# A nanobody against Straboviridae glutaredoxin

The surface covered on this Straboviridae glutaredoxin spans strands, neighbouring loops and part of a helix, mixing aromatic, aliphatic and charged side chains. All structures and binding outcomes here are computed predictions, not laboratory measurements.

Target sequence: MITIYGIPEEVGRCYSCKEAVRLCNEYGIEYKFIPVLYNTEDGFDYHRDTIISLAKLLNKQNLSIMYPQIFIDDKPVGGLSGLKSYIGDIYE

Starting nanobody: QVQLQESGGGLVQPGGSLRLSCAASGFTFSDAIMSWVRQAPGEGREWVSSILPTTGTDTYADSVKGRFTIARDNVKNTLYLLMDSLKSDDTAVYYCARKDIFYNGRYSSWGQGTQVTVSS

In silico complex, binder last:
């Protein structure tokens, strides 16, 4: 099970978030996408509880997080490069 | 301490252009959702535009879409509003505003504002 914390396409452009999802679909890998931001009538807002929980999972002292953040079986692998490395090790 | 200081306002004729700046300090500017909000005399505050931190995705109120451009410079910690085709209805005090992830309100920090006056 792969879990992807990221910026959804309907909120904003995040190439690495989009590519991570594309790769999971390409290799038939089951994943969950957890949005960290959402649209409002007056711009954008945070999914605050989600980001706070993510920071705890990453053992971070602050909420300055680059997206996407990817977990494989509840273990952090970082961003897109970590996912690509995992896929290369298992499927290629 | 969070500080937001707007500048670049002034008097301009209809159809004119202005560029507003907002110097930011006391927080990680590159991580913040930044917005412009304006207040005309005798009116409530009106959201104008917002910009995401990482992707730079921007969004605008319908009243300014196509005429205003929001931009950020994460090196200089400065937010910009490029205003073109100004109309008398754009006359307002323009505020730079920040959303803080910990603050459960619409905006956690505001600048002092800069006056924009569009008149013949």
């Amino acid at each position: 099970m792969i879990t992807i914390y990221g910026i959804p396409e309907e909120v904003g452009r995040c190439y690495s978030c989009k590519e991570a999802v594309r790769l999971c679909n390409e290799y038939g890998i089951e994943y969950k996408f957890i949005p960290v931001l959402y649209n409002t009538e007056d711009g954008f807002d945070y999914h605050r509880d989600t980001i706070i929980s993510l920071a705890k999972l990453l053992n971070k002292q602050n909420l300055s997080i680059m997206y996407p953040q990817i977990f494989i079986d509840d273990k952090p692998v970082g961003g897109l490069s970590g996912l690509k490395s995992y896929i290369g090790d298992i499927y290629e | 301490q969070v500080q937001l200081q707007e500048s670049g306002g002034g008097l301009v004729q209809p159809g004119g252009s202005l560029r507003l700046s907002c110097a930011a300090s006391g927080f990680t500017f590159s991580d913040a959702i930044m917005s412009w909000v304006r207040q005309a005399p005798g009116e409530g505050r009106e959201w104008v535009s917002s910009i995401l931190p990482t992707t730079g995705t921007d969004t605008y109120a319908d009243s300014v879409k196509g005429r205003f451009t929001i931009a950020r410079d994460n090196v200089k910690n400065t937010l910009y509003l490029l205003m073109d085709s100004l109309k008398s209805d754009d006359t307002a005090v323009y505020y730079c505003a920040r959303k803080d992830i910990f603050y459960n309100g619409r905006y956690s920090s505001w600048g002092q504002g800069t006056q924009v006056t569009v008149s013949s």

Numbering runs sequentially along each chain, not by an antibody scheme. Each trial makes substitutions in the parent, the best nanobody so far, and is compared with it. The starting design has no reliably modelled position on the target.

## The binding loops, CDR1 to CDR3

What does leucine 52 to phenylalanine do in CDR2, where no contacts can yet be assigned?

Prediction: The substitution is expected to hurt. Neither design docks reliably, so contacts cannot explain the difference.

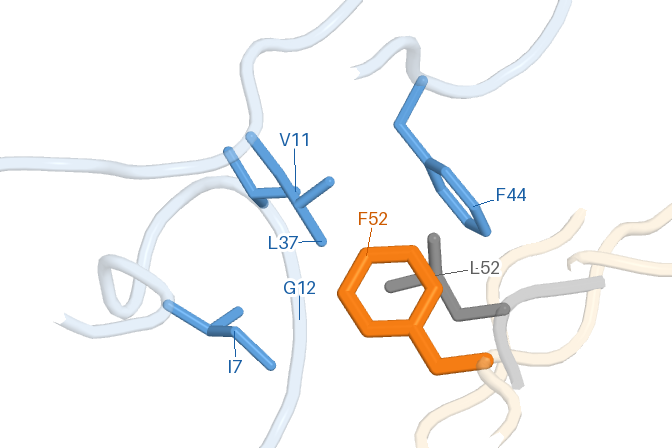
Leucine 52 to phenylalanine near target Val11, Leu37 and Phe44, with the old side chain gray, the new orange and target residues blue. Throughout, dashed lines are the polar contacts of just the one model drawn; the text goes by what most predictions agree on, which may be fewer bonds.

What about phenylalanine 102 to leucine in CDR3, also without assigned contacts?

Prediction: Predicted binding is stronger, and this becomes the parent. The nanobody now settles with its Leu102 against target Ile52 and Leu63, a hydrophobic patch that probably accommodates leucine better than a ring.

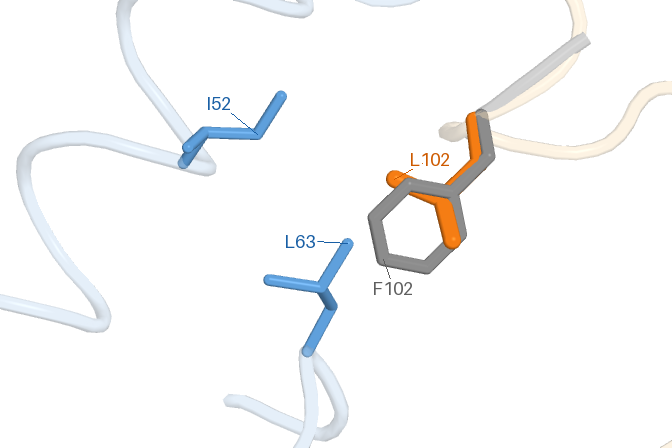
Phenylalanine 102 to leucine beside target Ile52 and Leu63.

In CDR1, Ile33 rests on target Phe44, Asp45 and Tyr46, with a backbone hydrogen bond to Tyr46. How does isoleucine 33 to leucine fare?

Prediction: Modelled binding weakens, and the placement becomes uncertain. These side chains are isomers, so the position of the branch likely matters.

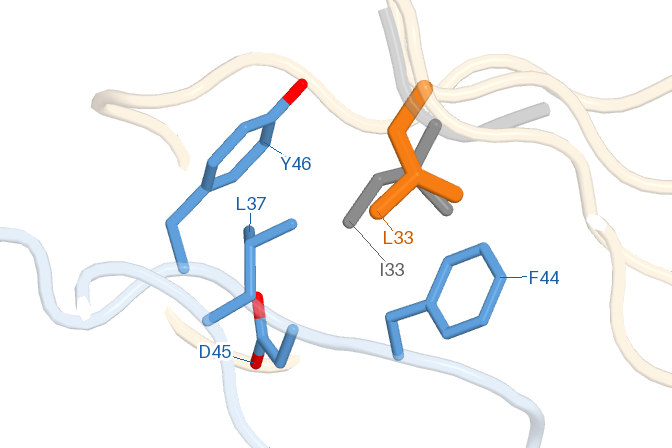
Isoleucine 33 to leucine beside target Phe44, Asp45 and Tyr46.

What follows from aspartate 58 to proline, at a CDR2 position that only grazes target Phe44?

Prediction: It is expected to help and is carried forward. Proline's contact is equally marginal and does not explain the gain; it may stiffen the backbone usefully.

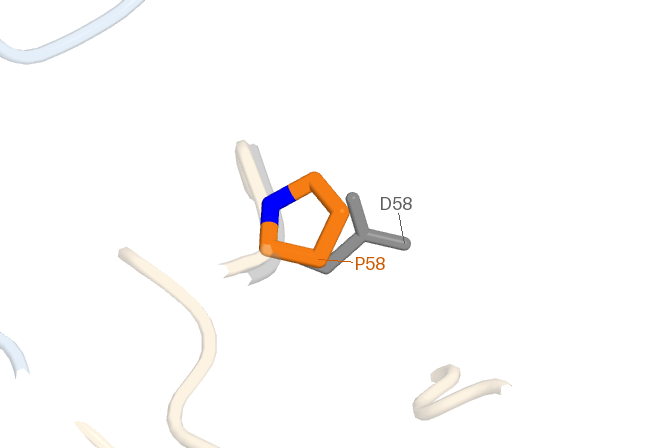
Aspartate 58 to proline, with no target residue close enough to draw.

Binder Leu52 now lies against target Val11 and Phe44. What does leucine 52 to tryptophan do?

Prediction: Predicted binding is much weaker, with no dependable docking. Phenylalanine also fares worse here, suggesting too little room for aromatic rings.

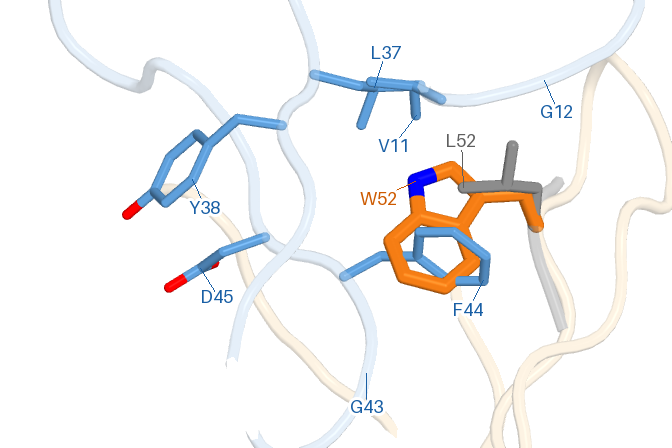
Leucine 52 to tryptophan, overlaid on the parent's pose, near target Val11 and Phe44.

In CDR3, Asp100 makes a backbone hydrogen bond to target Arg48. What about aspartate 100 to phenylalanine?

Prediction: This is expected to hurt badly, leaving the complex undefined. A negative charge may suit the nearby arginine, or aspartate may support the loop's shape.

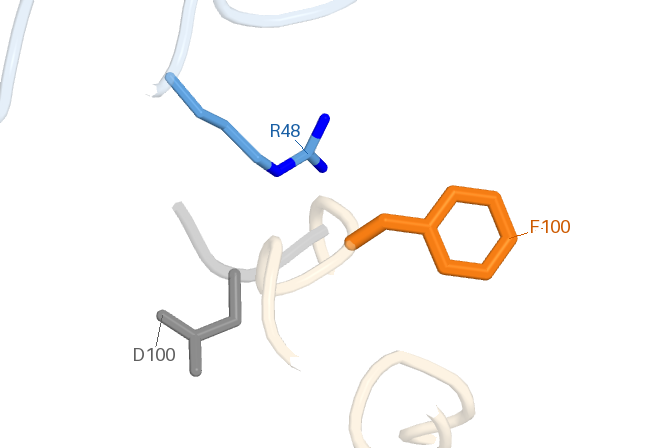
Aspartate 100 to phenylalanine, overlaid on the parent's pose, near target Arg48.

## Around target Phe44 and the helix

Binder Thr57 touches target Gly12 and hydrogen-bonds to the Arg13 backbone; binder Lys99 bonds to the target's Phe44 backbone and forms a salt bridge with Asp45. What do threonine 57 to histidine and lysine 99 to valine do together?

Prediction: Modelled binding falls sharply, and no clear placement remains. Valine cannot form the salt bridge, a plausible cause, but neither substitution is tested alone.

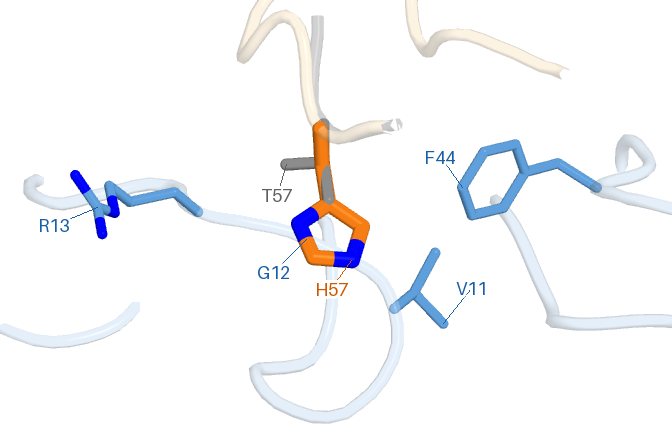
Threonine 57 to histidine, overlaid on the parent's pose, near target Gly12 and Arg13.

In CDR2, Ser50 sits against target Phe44. How does serine 50 to methionine fare?

Prediction: Far weaker binding is expected. The nanobody no longer docks convincingly, perhaps because methionine is too long for the space beside the ring.

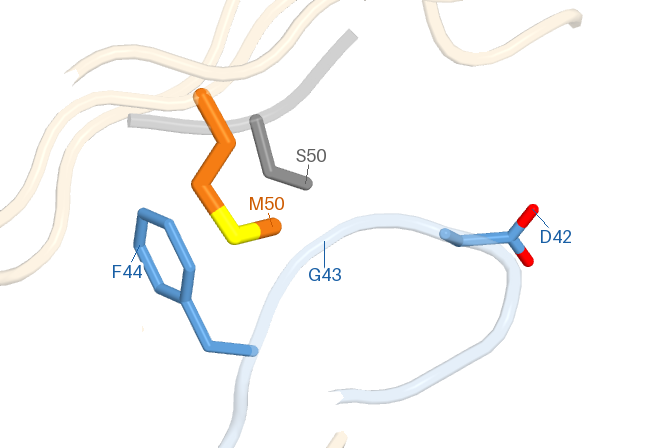
Serine 50 to methionine near target Asp42, Gly43 and Phe44.

Binder Ser50 and Leu52 both meet target Phe44, and the leucine also reaches target Val11. What about serine 50 to glycine with leucine 52 to proline?

Prediction: The pair is expected to hurt greatly, and the placement is unreliable. Lost packing or a distorted CDR2 could be responsible; the two effects cannot be separated.

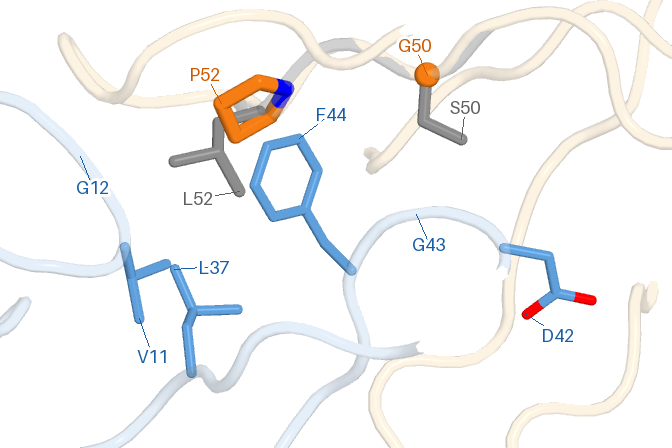
Serine 50 to glycine and leucine 52 to proline, overlaid on the parent's pose, near target Val11 and Phe44.

This parent's Leu102 contacts target Leu63. What does leucine 102 to tryptophan do?

Prediction: Predicted binding drops steeply. As with phenylalanine here, no trustworthy complex emerges, suggesting that this patch prefers a smaller, aliphatic side chain.

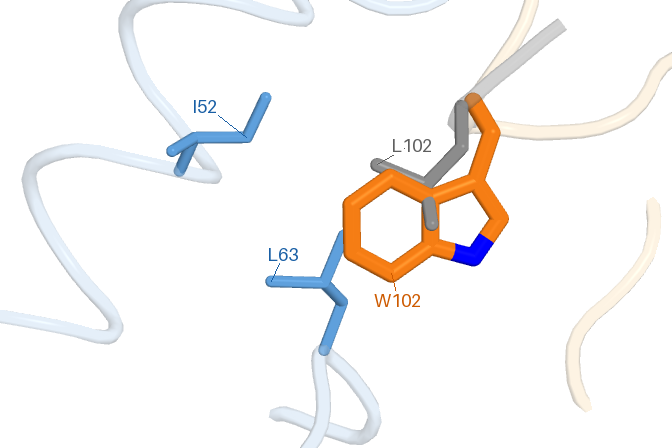
Leucine 102 to tryptophan beside target Ile52 and Leu63.

In CDR2, Thr59 lies against target Gly43 and Phe44. What follows from threonine 59 to serine?

Prediction: Modelled binding is essentially unchanged, and the parent stays. Serine keeps only the Phe44 contact, so threonine's methyl group seems to contribute little.

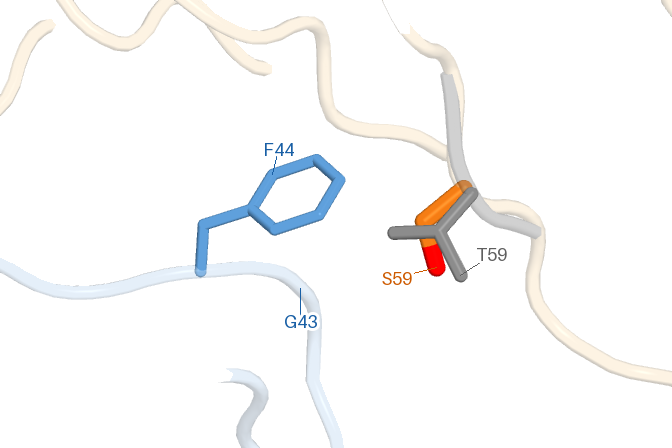
Threonine 59 to serine beside target Gly43 and Phe44.

## Around target Tyr46, Arg48 and Ser64

In CDR1, Asp31 touches and hydrogen-bonds to target Ser64 and makes a backbone bond to target Tyr46, which binder Ala32 just brushes. What about aspartate 31 to asparagine with alanine 32 to methionine?

Prediction: Stronger binding is predicted, and both are kept. Asn31 retains the Ser64 contacts but loses the backbone bond, Met32 hardly reaches Tyr46, and binder Lys99 gains packing against that tyrosine. This trial alone cannot apportion the credit.

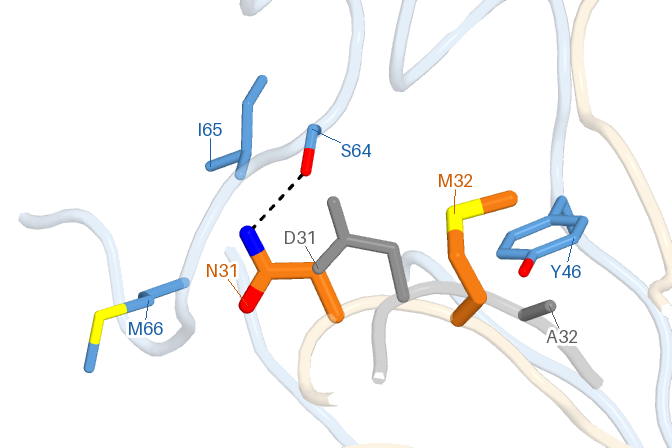
Aspartate 31 to asparagine and alanine 32 to methionine near target Tyr46 and Ser64.

Binder Asn31 touches and hydrogen-bonds to target Ser64. What does asparagine 31 to aspartate do alone?

Prediction: The reversal is expected to hurt. The Ser64 contacts persist and binder Leu102 gains target Ile52, so contacts do not explain it. A neutral amide may be easier to bury here than a charge.

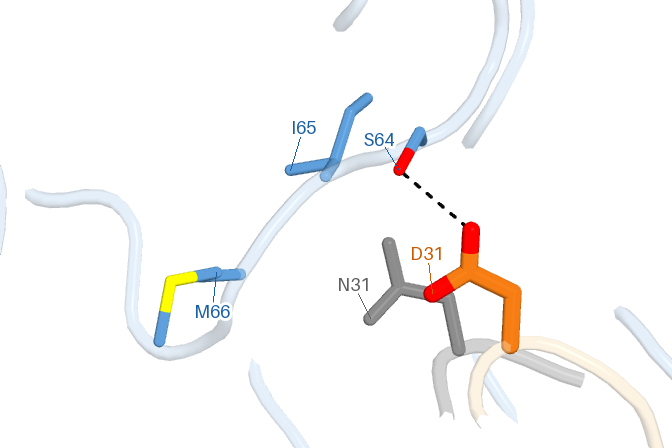
Asparagine 31 to aspartate near target Ser64, Ile65 and Met66.

In CDR3, Asn104 only skims target Arg48. How does asparagine 104 to proline fare?

Prediction: Predicted binding is much stronger, giving a new parent. Pro104 rests against Arg48, binder Leu102 and Gly105 gain backbone hydrogen bonds to target Arg48 and Asp45 respectively, and binder Leu52 reaches target Leu37. Backbone bonds from binder Lys99 to target Tyr46 and binder Ile101 to target Arg48 disappear, as does binder Ile33's contact with target Asp45. Proline probably holds CDR3 in a better-fitting shape.

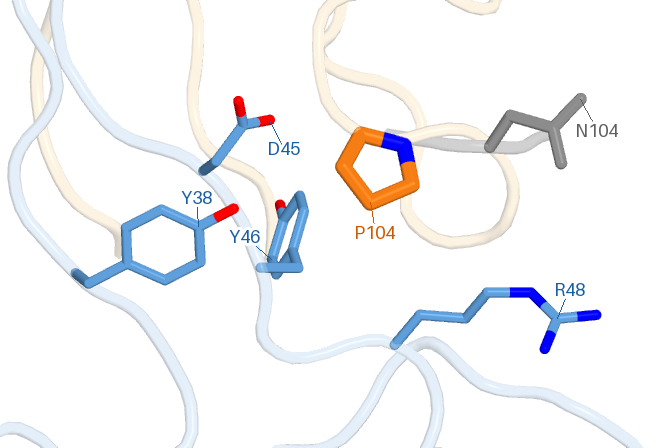
Asparagine 104 to proline, with the old binder overlaid on the new pose, near target Asp45 and Arg48.

Binder Met32 lightly brushes target Tyr46 and Ser64. What does methionine 32 to alanine do?

Prediction: Expected binding is about the same, so methionine stays. Alanine still grazes Tyr46. The long side chain appears dispensable, pointing to binder Asn31 as the source of the earlier paired gain.

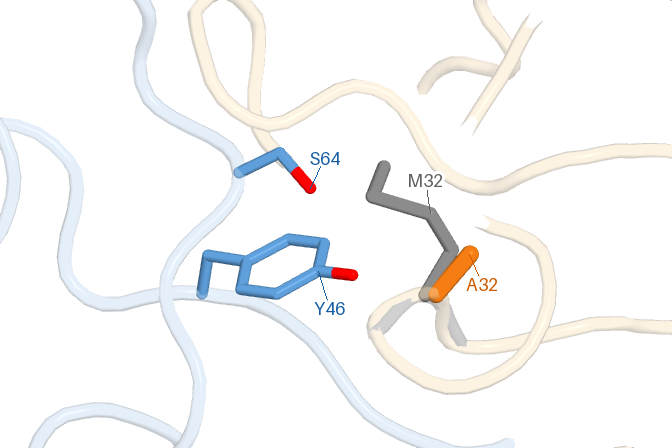
Methionine 32 to alanine near target Tyr46 and Ser64.

Starting from those same light contacts, what about methionine 32 to glycine?

Prediction: Modelled binding is far weaker. Glycine also grazes target Tyr46, but binder Leu52 loses target Leu37, binder Lys99 trades packing on target Tyr46 for a bond to the Phe44 backbone, and binder Ile33 regains target Asp45. Since alanine is tolerated, glycine's flexibility may unsettle CDR1.

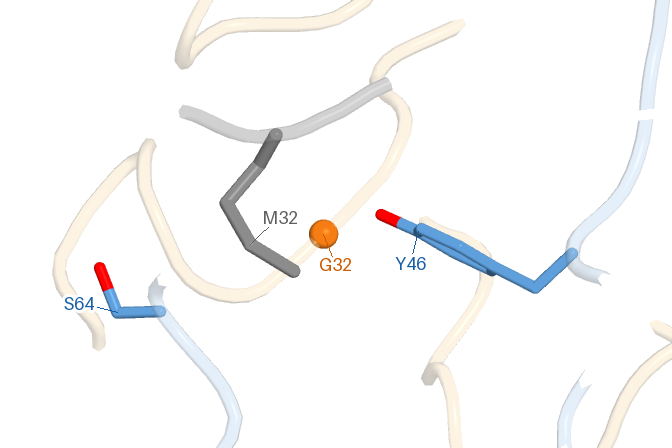
Methionine 32 to glycine near target Tyr46 and Ser64.

Binder Asn31 now hydrogen-bonds to both the backbone and side chain of target Ser64, while binder Thr59 meets target Gly43 and Phe44. What follows from asparagine 31 to aspartate with threonine 59 to tyrosine?

Prediction: Together they are expected to hurt substantially. Asp31 loses the bond to Ser64's backbone and adds contact with target Ile65; Tyr59 keeps threonine's partners. Aspartate probably contributes, given its earlier result, but tyrosine's share is unknown.

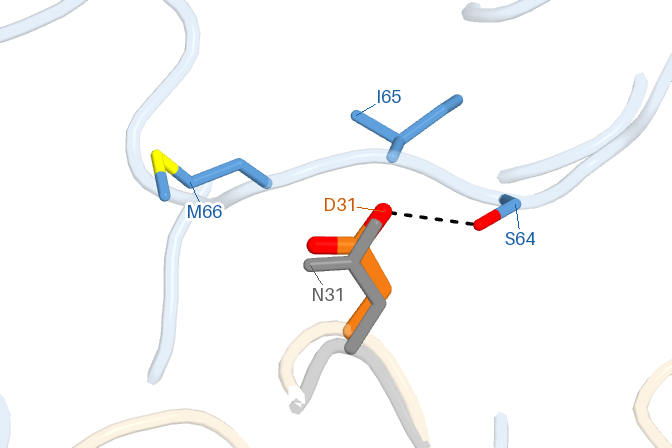
Asparagine 31 to aspartate beside target Ser64 and Ile65.

## The target's helix and flanking loops

In CDR3, Ile101 nestles among target Tyr46, Ile51 and Leu63. What does isoleucine 101 to methionine do?

Prediction: Weaker binding is predicted. Methionine keeps those partners, but binder Pro104 loses its packing against target Arg48. The stiffer, branched isoleucine may brace the loop better.

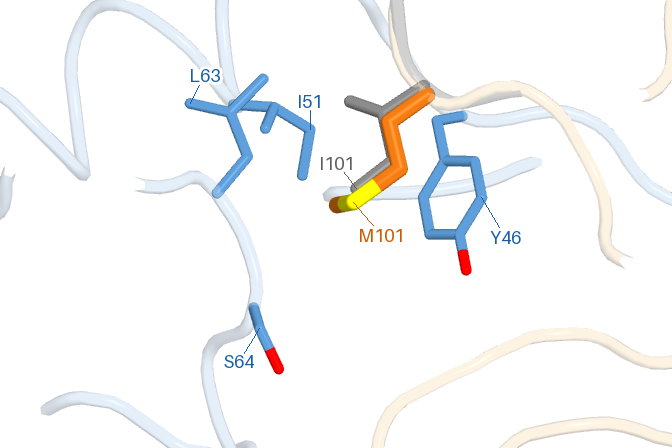
Isoleucine 101 to methionine among target Tyr46, Ile51 and Leu63.

Binder Asn31 bonds to target Ser64, and binder Thr57 touches target Gly12 and bonds to the Arg13 backbone. How does asparagine 31 to threonine with threonine 57 to arginine fare?

Prediction: Predicted binding is much weaker. Thr31 touches Ser64 without hydrogen bonds. Arg57 lies against target Gly12 and Phe44, exchanging the Arg13 bond for bonds to target Asn39 and the Val11 backbone, while binder Leu52 loses target Leu37. The new contacts apparently fail to offset the losses, though neither substitution can be blamed alone.

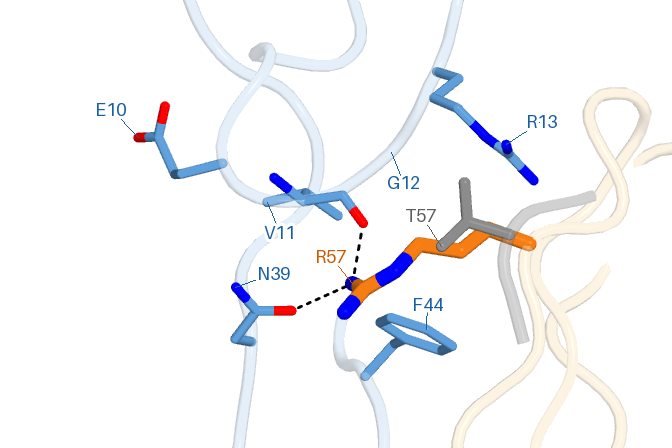
Threonine 57 to arginine near target Val11, Gly12, Asn39 and Phe44.

## The whole interface

The best design carries aspartate 31 to asparagine, alanine 32 to methionine, aspartate 58 to proline, phenylalanine 102 to leucine and asparagine 104 to proline. Its interface is confidently modelled, and its predicted binding is far stronger than the start's.

Best sequence: QVQLQESGGGLVQPGGSLRLSCAASGFTFSNMIMSWVRQAPGEGREWVSSILPTTGTPTYADSVKGRFTIARDNVKNTLYLLMDSLKSDDTAVYYCARKDILYPGRYSSWGQGTQVTVSS

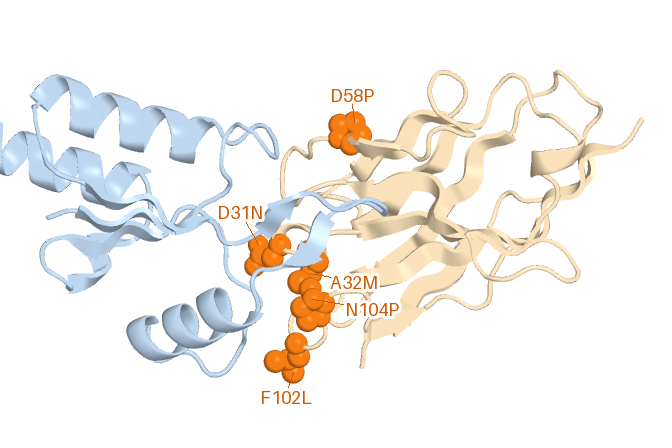
The final complex, target pale blue and binder pale orange, with side chains that differ from the start as orange spheres.

The predictions favor a close fit around target Phe44 and Tyr46, supplied by the binder's small Ser50, aliphatic Leu52, branched Ile33 and Ile101, and threonine or serine at 59. Binder Leu102 suits target Ile52 and Leu63, while framework Trp47 covers target Asp42 and Gly43.

For polar contacts, they favor a neutral Asn31 facing target Ser64, and probably Thr57 at the target's Arg13 backbone and Lys99 opposite target Asp45. Proline is preferred at binder position 58 and especially at 104, beside target Arg48.

In the binder, they argue against aromatic rings at 52, 100 and 102, methionine at 50 or 101, leucine at 33, aspartate at 31, and glycine at 32, where alanine or methionine serves about equally well.